# Reshaping a nanobody against a bacterial glyoxalase-family protein

The target, a bacterial glyoxalase/bleomycin resistance protein/dioxygenase superfamily member: MTDTPLFNRLDHIAIVVRDTDHALAFYRDQLGLPVVLSEEIPSGNVRLTHLDMGNVHLQLVQPLTDDHPLNAHLAQHGEGLHHLCFQTNDVAESLAELPTRGMRAKSETPHDAPRGRKAGFIDPETTRGVVWEMTGPM

The starting nanobody: EVQLVESGGGLVQAGGSLRLSCAASGSSFSVLAMGWYRQAPGKQRVVVASILINGKTYYSNSVKGRFTISRDNAKNTVYLQMNSLKPEDTAVYYCWLVTESGRRYWGQGTQVTVSS

The site centres on target residues Gly32 to Ser38, a mostly hydrophobic loop and strand with accessible backbone groups. Around them lie the target's charged Asp11, Arg28, Asp29, Asp52 and Arg115.

Numbering is sequential along each chain, and residues belong to the nanobody unless assigned to the target. All structures and outcomes here are computed and would need testing at the bench.

## Round 1: Ile32, Leu101 and Asp104

What happens with isoleucine in place of Leu32, leucine in place of Ser101 and aspartate in place of Arg104? The combination is predicted to be severely damaging.

Leu32 in CDR1 rests against target Val36, Leu37 and Arg115. In CDR3, Ser101 grazes target Arg9, and Arg104 forms a salt bridge with target Asp52. The variant cannot be placed reliably, but Asp104 could turn that attraction into repulsion.

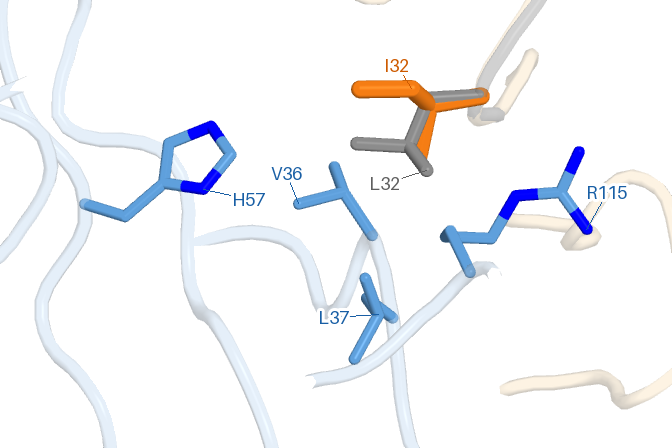
Isoleucine (orange) in place of Leu32 (gray), overlaid on the earlier pose near target Val36, Leu37 and Arg115 (blue). These views use one predicted model apiece and draw its polar contacts as dashes; some don't hold up in repeat predictions, and the text doesn't count them.

## Round 2: Gln32

How does glutamine in place of Leu32 fare? The nanobody is far less likely to bind, by the model.

No dependable complex emerges. A polar amide probably substitutes poorly for leucine against the target's hydrophobic Val36 and Leu37.

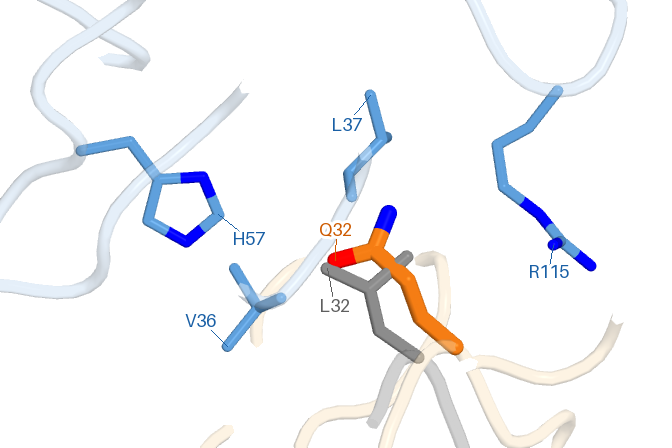
Glutamine in place of Leu32, near target Val36, Leu37 and Arg115.

## Round 3: Ile50, Trp52 and Arg59

What about isoleucine in place of Ser50, tryptophan in place of Leu52 and arginine in place of Tyr59? This CDR2 variant is far inferior by the score.

In the running best, Ser50 hydrogen-bonds to the backbone of target Val35, Leu52 lies along target Val35 to Ser38, and Tyr59's backbone bonds to target Arg28. Losing the serine hydroxyl or crowding the strand could be responsible, though the new arrangement is uncertain.

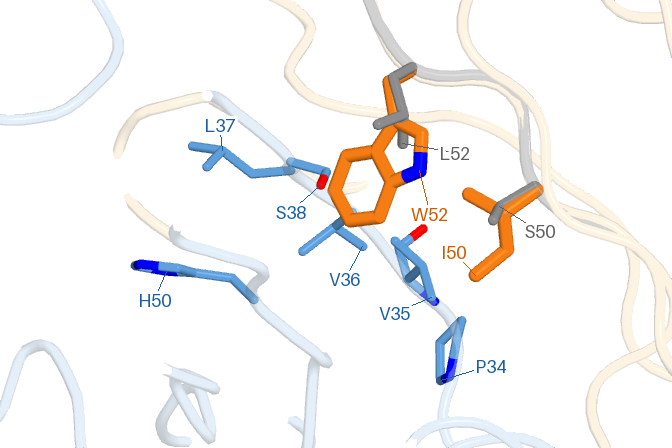
Trp52 and Ile50 replacements, overlaid on the earlier pose along target Pro34 to Ser38.

## Round 4: Arg100 and Thr101

What follows from arginine in place of Glu100 and threonine in place of Ser101? By the model, binding becomes much less likely.

The variant has no convincing placement. Reversing the charge removes Glu100's salt bridge with target Arg115, plausibly a greater loss than anything at the lightly engaged position 101.

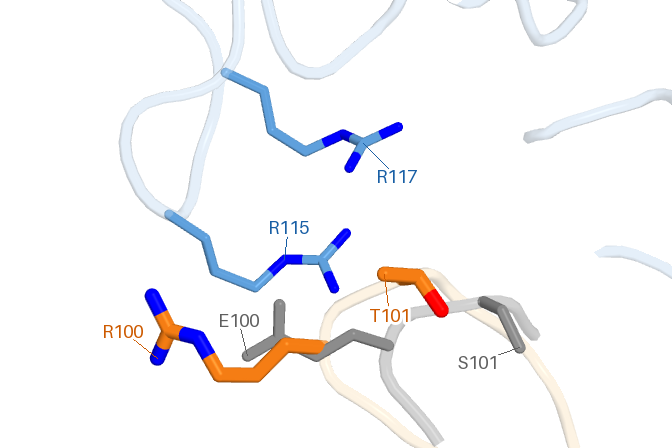
Arg100 and Thr101 replacements, near target Arg115 and Arg117.

## Round 5: Phe59

Does phenylalanine in place of Tyr59 matter? It is predicted to be tolerated, and the starting design remains the running best.

The backbone hydrogen bond to target Arg28 fades to a faint touch, without evident cost. The tyrosine hydroxyl appears dispensable.

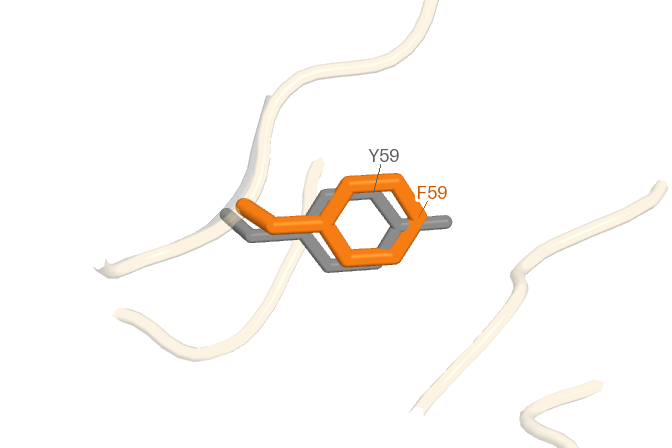
Phenylalanine in place of Tyr59, with no target residue near enough to draw.

## Round 6: Val33, Trp101 and His104

How do valine in place of Ala33, tryptophan in place of Ser101 and histidine in place of Arg104 perform? Together they are predicted to be highly damaging.

The new contacts cannot be read reliably. Valine may crowd target Val36, where Ala33 fits, while mostly neutral histidine would struggle to reproduce Arg104's salt bridge with target Asp52.

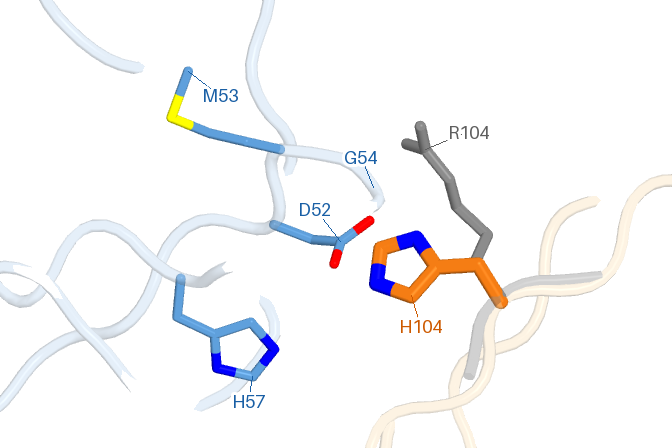
Histidine in place of Arg104, overlaid on the earlier pose near target Asp52 and His57.

## Round 7: Tyr100, Val101 and Leu102

What comes of tyrosine in place of Glu100, valine in place of Ser101 and leucine in place of Gly102? By the score, the result is greatly inferior.

Gly102 only brushes target Arg9 and Gly54, whereas replacing Glu100 again sacrifices the charge pairing with target Arg115. Without a trustworthy complex, that loss is only a suspect.

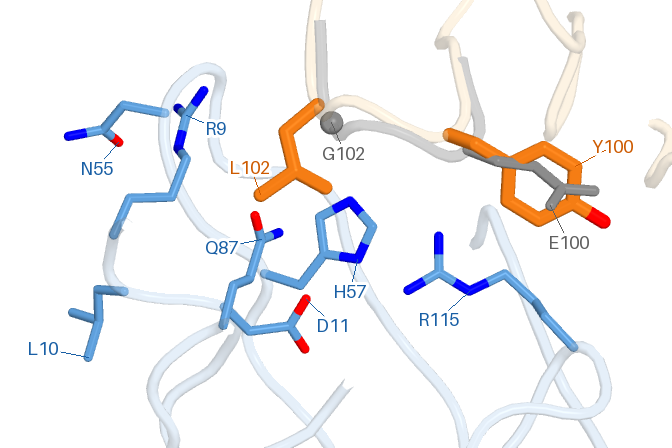
Leu102 and Tyr100 replacements, near target Arg9, Asp11, His57 and Arg115.

## Round 8: Glu52, Thr98 and Asn101

What happens with glutamate in place of Leu52, threonine in place of Val98 and asparagine in place of Ser101? The set is predicted to be advantageous, and all three enter the running best.

Glu52 keeps leucine's contact with target Val36 and Leu37 and adds a hydrogen bond to the backbone of target Ser38. Thr98 touches target Asp52 but gives up target Val36, and Asn101 has no lasting partner.

Elsewhere, Tyr37 and Lys56 gain bonds to the target backbone at Gly32 and Ser38, respectively, and Val47 reaches target Arg28. Tyr58 loses target Leu24 and Arg47. Better backbone bonding may explain the gain, but no single replacement can claim it.

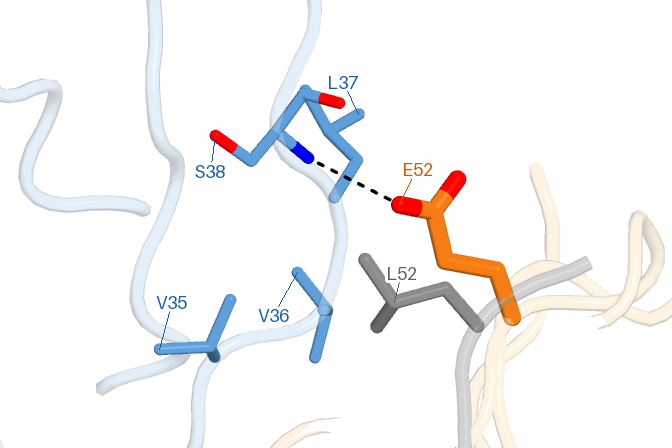
Glutamate in place of Leu52, beside target Val35 to Ser38.

## Round 9: His58

How does histidine in place of Tyr58 fare? This design is more likely to bind, by the model, and becomes the running best.

Tyr58 lies against target Val35 and Ser38 and bonds to the latter's backbone. His58 keeps only target Val35. A smaller ring may sit more comfortably, but the contacts do not explain the improvement.

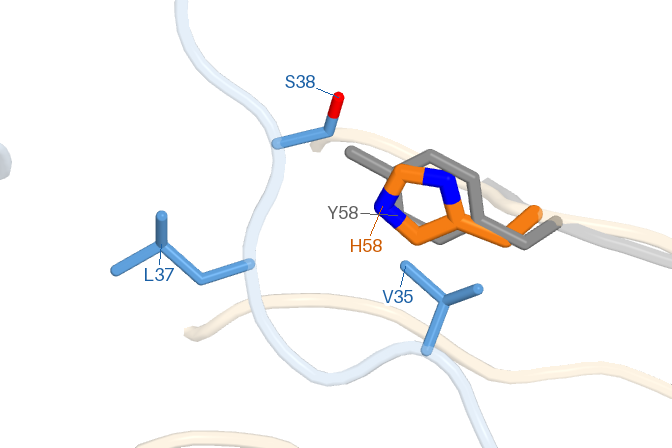
Histidine in place of Tyr58, near target Val35, Leu37 and Ser38.

## Round 10: Phe59

What does phenylalanine in place of Tyr59 do in this new setting? It is about level by the score and is not kept.

The backbone bond to target Arg28 survives, while Arg104 loses a hydrogen bond to the backbone of target Asp52, apparently at little cost.

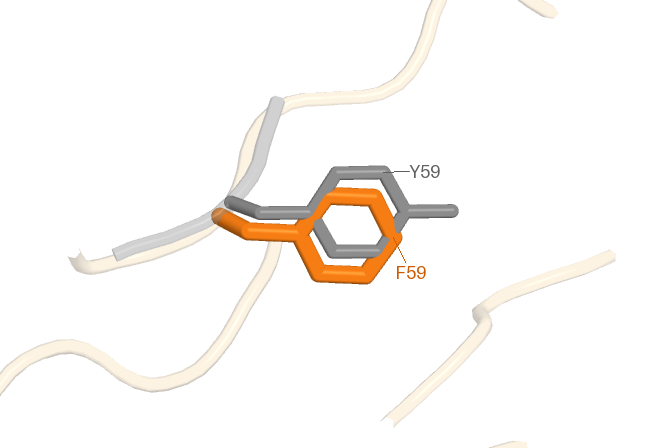
Phenylalanine in place of Tyr59, with no target residue in drawing range.

## Round 11: Gln52 and Phe58

What about glutamine in place of Glu52 and phenylalanine in place of His58? The pair is predicted to be strongly damaging.

Gln52 retains target Leu37 and the bond to target Ser38 but loses target Val36. Phe58 touches target Ser38 as well as Val35. These modest shifts hardly explain so large a drop; the charge at 52 or the ring's polarity at 58 may matter.

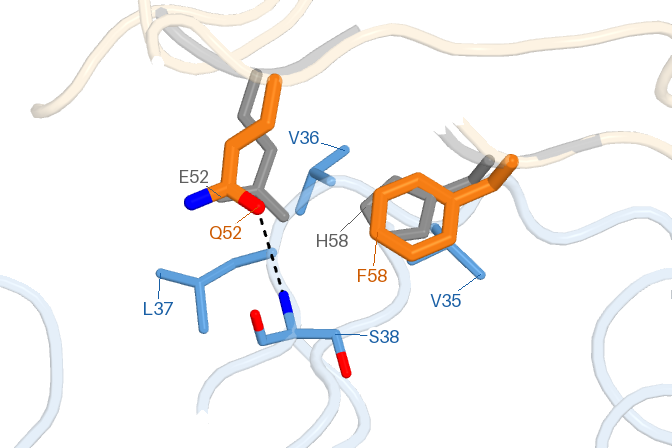
Gln52 and Phe58 replacements, beside target Val35 to Ser38.

## Round 12: Phe59 and Lys102

What results from phenylalanine in place of Tyr59 and lysine in place of Gly102? The design is superior by the score, and both replacements carry forward.

Where glycine scarcely meets the target, Lys102 lies against target Asp11, Asn55, Val56 and His57, forming a salt bridge with that aspartate. Phe59 keeps its backbone bond to target Arg28, Asn61's backbone gains one to target Asp29, and Arg104 loses its bond to the backbone of target Asp52. Since Phe59 alone makes little difference, lysine probably supplies the gain.

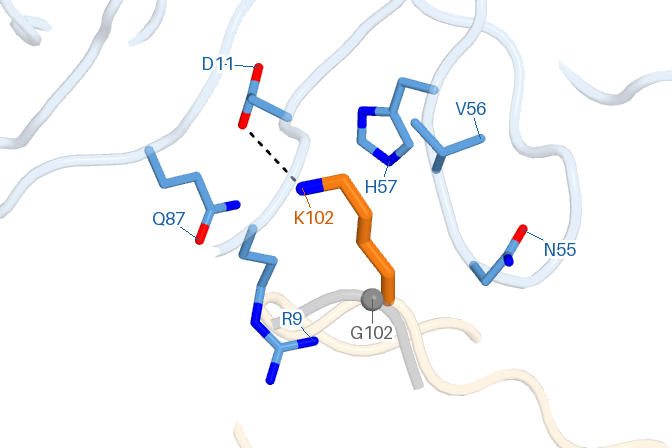
Lysine in place of Gly102, near target Asp11, Asn55, Val56 and His57.

## Round 13: Leu59

Does leucine in place of Phe59 change anything? It is predicted to be tolerated, and the running best keeps phenylalanine.

Asn61 gains packing against target Asp29. Position 59 still bonds to target Arg28 through its backbone, which may be why the ring is dispensable.

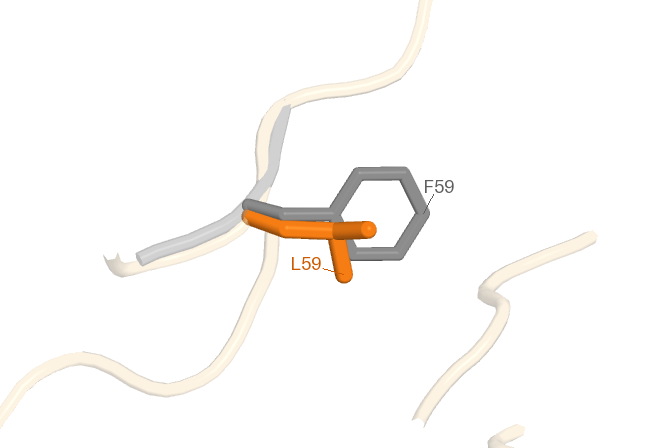
Leucine in place of Phe59, with no target residue close enough to show.

## Round 14: Arg33 and Met52

How do arginine in place of Ala33 and methionine in place of Glu52 perform? By the model, this variant is far less likely to bind.

Its position on the target is unresolved. Arginine may be too large beside target Val36, and methionine is poorly suited to glutamate's hydrogen bond with target Ser38.

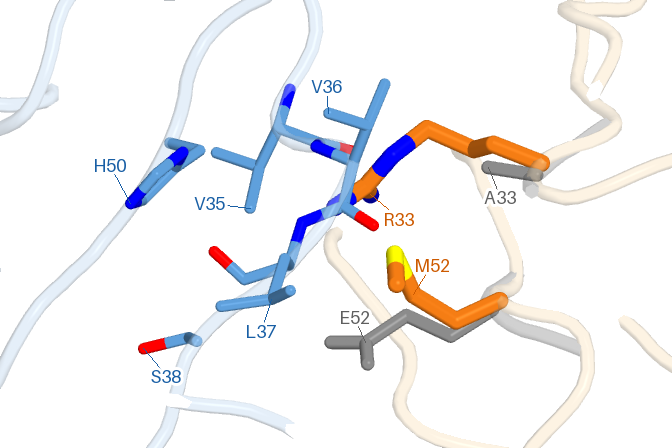
Arg33 and Met52 replacements, overlaid on the earlier pose near target Val35 to Ser38.

## Round 15: Pro52, Ala98 and Gln100

What comes of proline in place of Glu52, alanine in place of Thr98 and glutamine in place of Glu100? The variant is inferior by the score and is set aside.

Pro52 still touches target Val36 and Leu37, but both it and Lys56 lack the earlier bonds to target Ser38. Ala98 only skims target Val36, which Thr98 contacts in the running best. Gln100 trades the salt bridge with target Arg115 for a hydrogen bond and packing. Arg104's added contact with target Asp52 apparently cannot compensate.

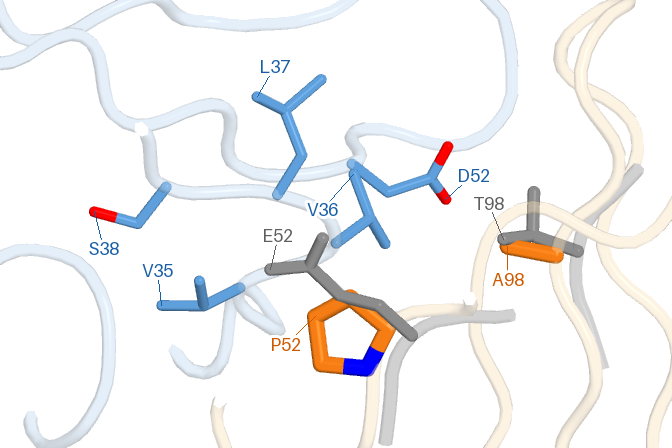
Pro52 and Ala98 replacements, near target Val35 to Ser38 and Asp52.

## The resulting design

The overall best comes from round 12 and is far superior to the start by the score. It carries Glu52, His58, Phe59, Thr98, Asn101 and Lys102, and its interface is confidently predicted.

Its sequence: EVQLVESGGGLVQAGGSLRLSCAASGSSFSVLAMGWYRQAPGKQRVVVASIEINGKTHFSNSVKGRFTISRDNAKNTVYLQMNSLKPEDTAVYYCWLTTENKRRYWGQGTQVTVSS

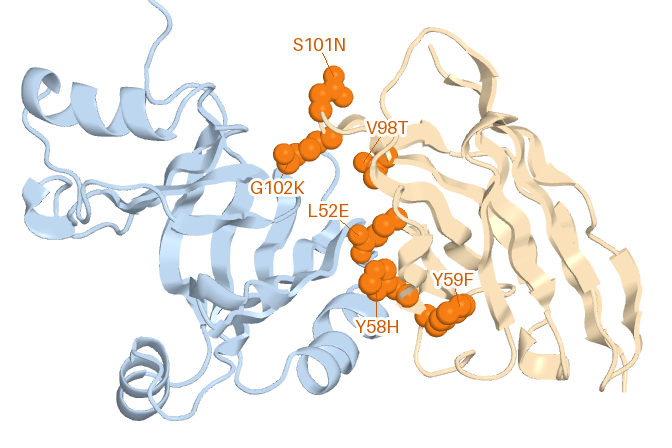
The final complex, with the target pale blue, the nanobody pale orange and changed side chains as orange spheres.

## What this target wants

The predictions favor hydrophobic cover over target Pro34 and Val36, supplied by Leu32, a small Ala33, Val47 and Trp96. Alongside it, they favor polar side chains that bond to the target backbone: Tyr37, Ser50, Glu52 and Lys56. Histidine is preferred to tyrosine at 58, while position 59 accepts tyrosine, phenylalanine or leucine.

In CDR3, the predictions favor complementary charges, with Glu100 facing target Arg115, Lys102 facing target Asp11 and Arg104 facing target Asp52.

They disfavor polar glutamine at 32. They also caution against added bulk at 33 or 50 and against removing the charges at 52, 100 or 104, although those warnings rest on combined replacements.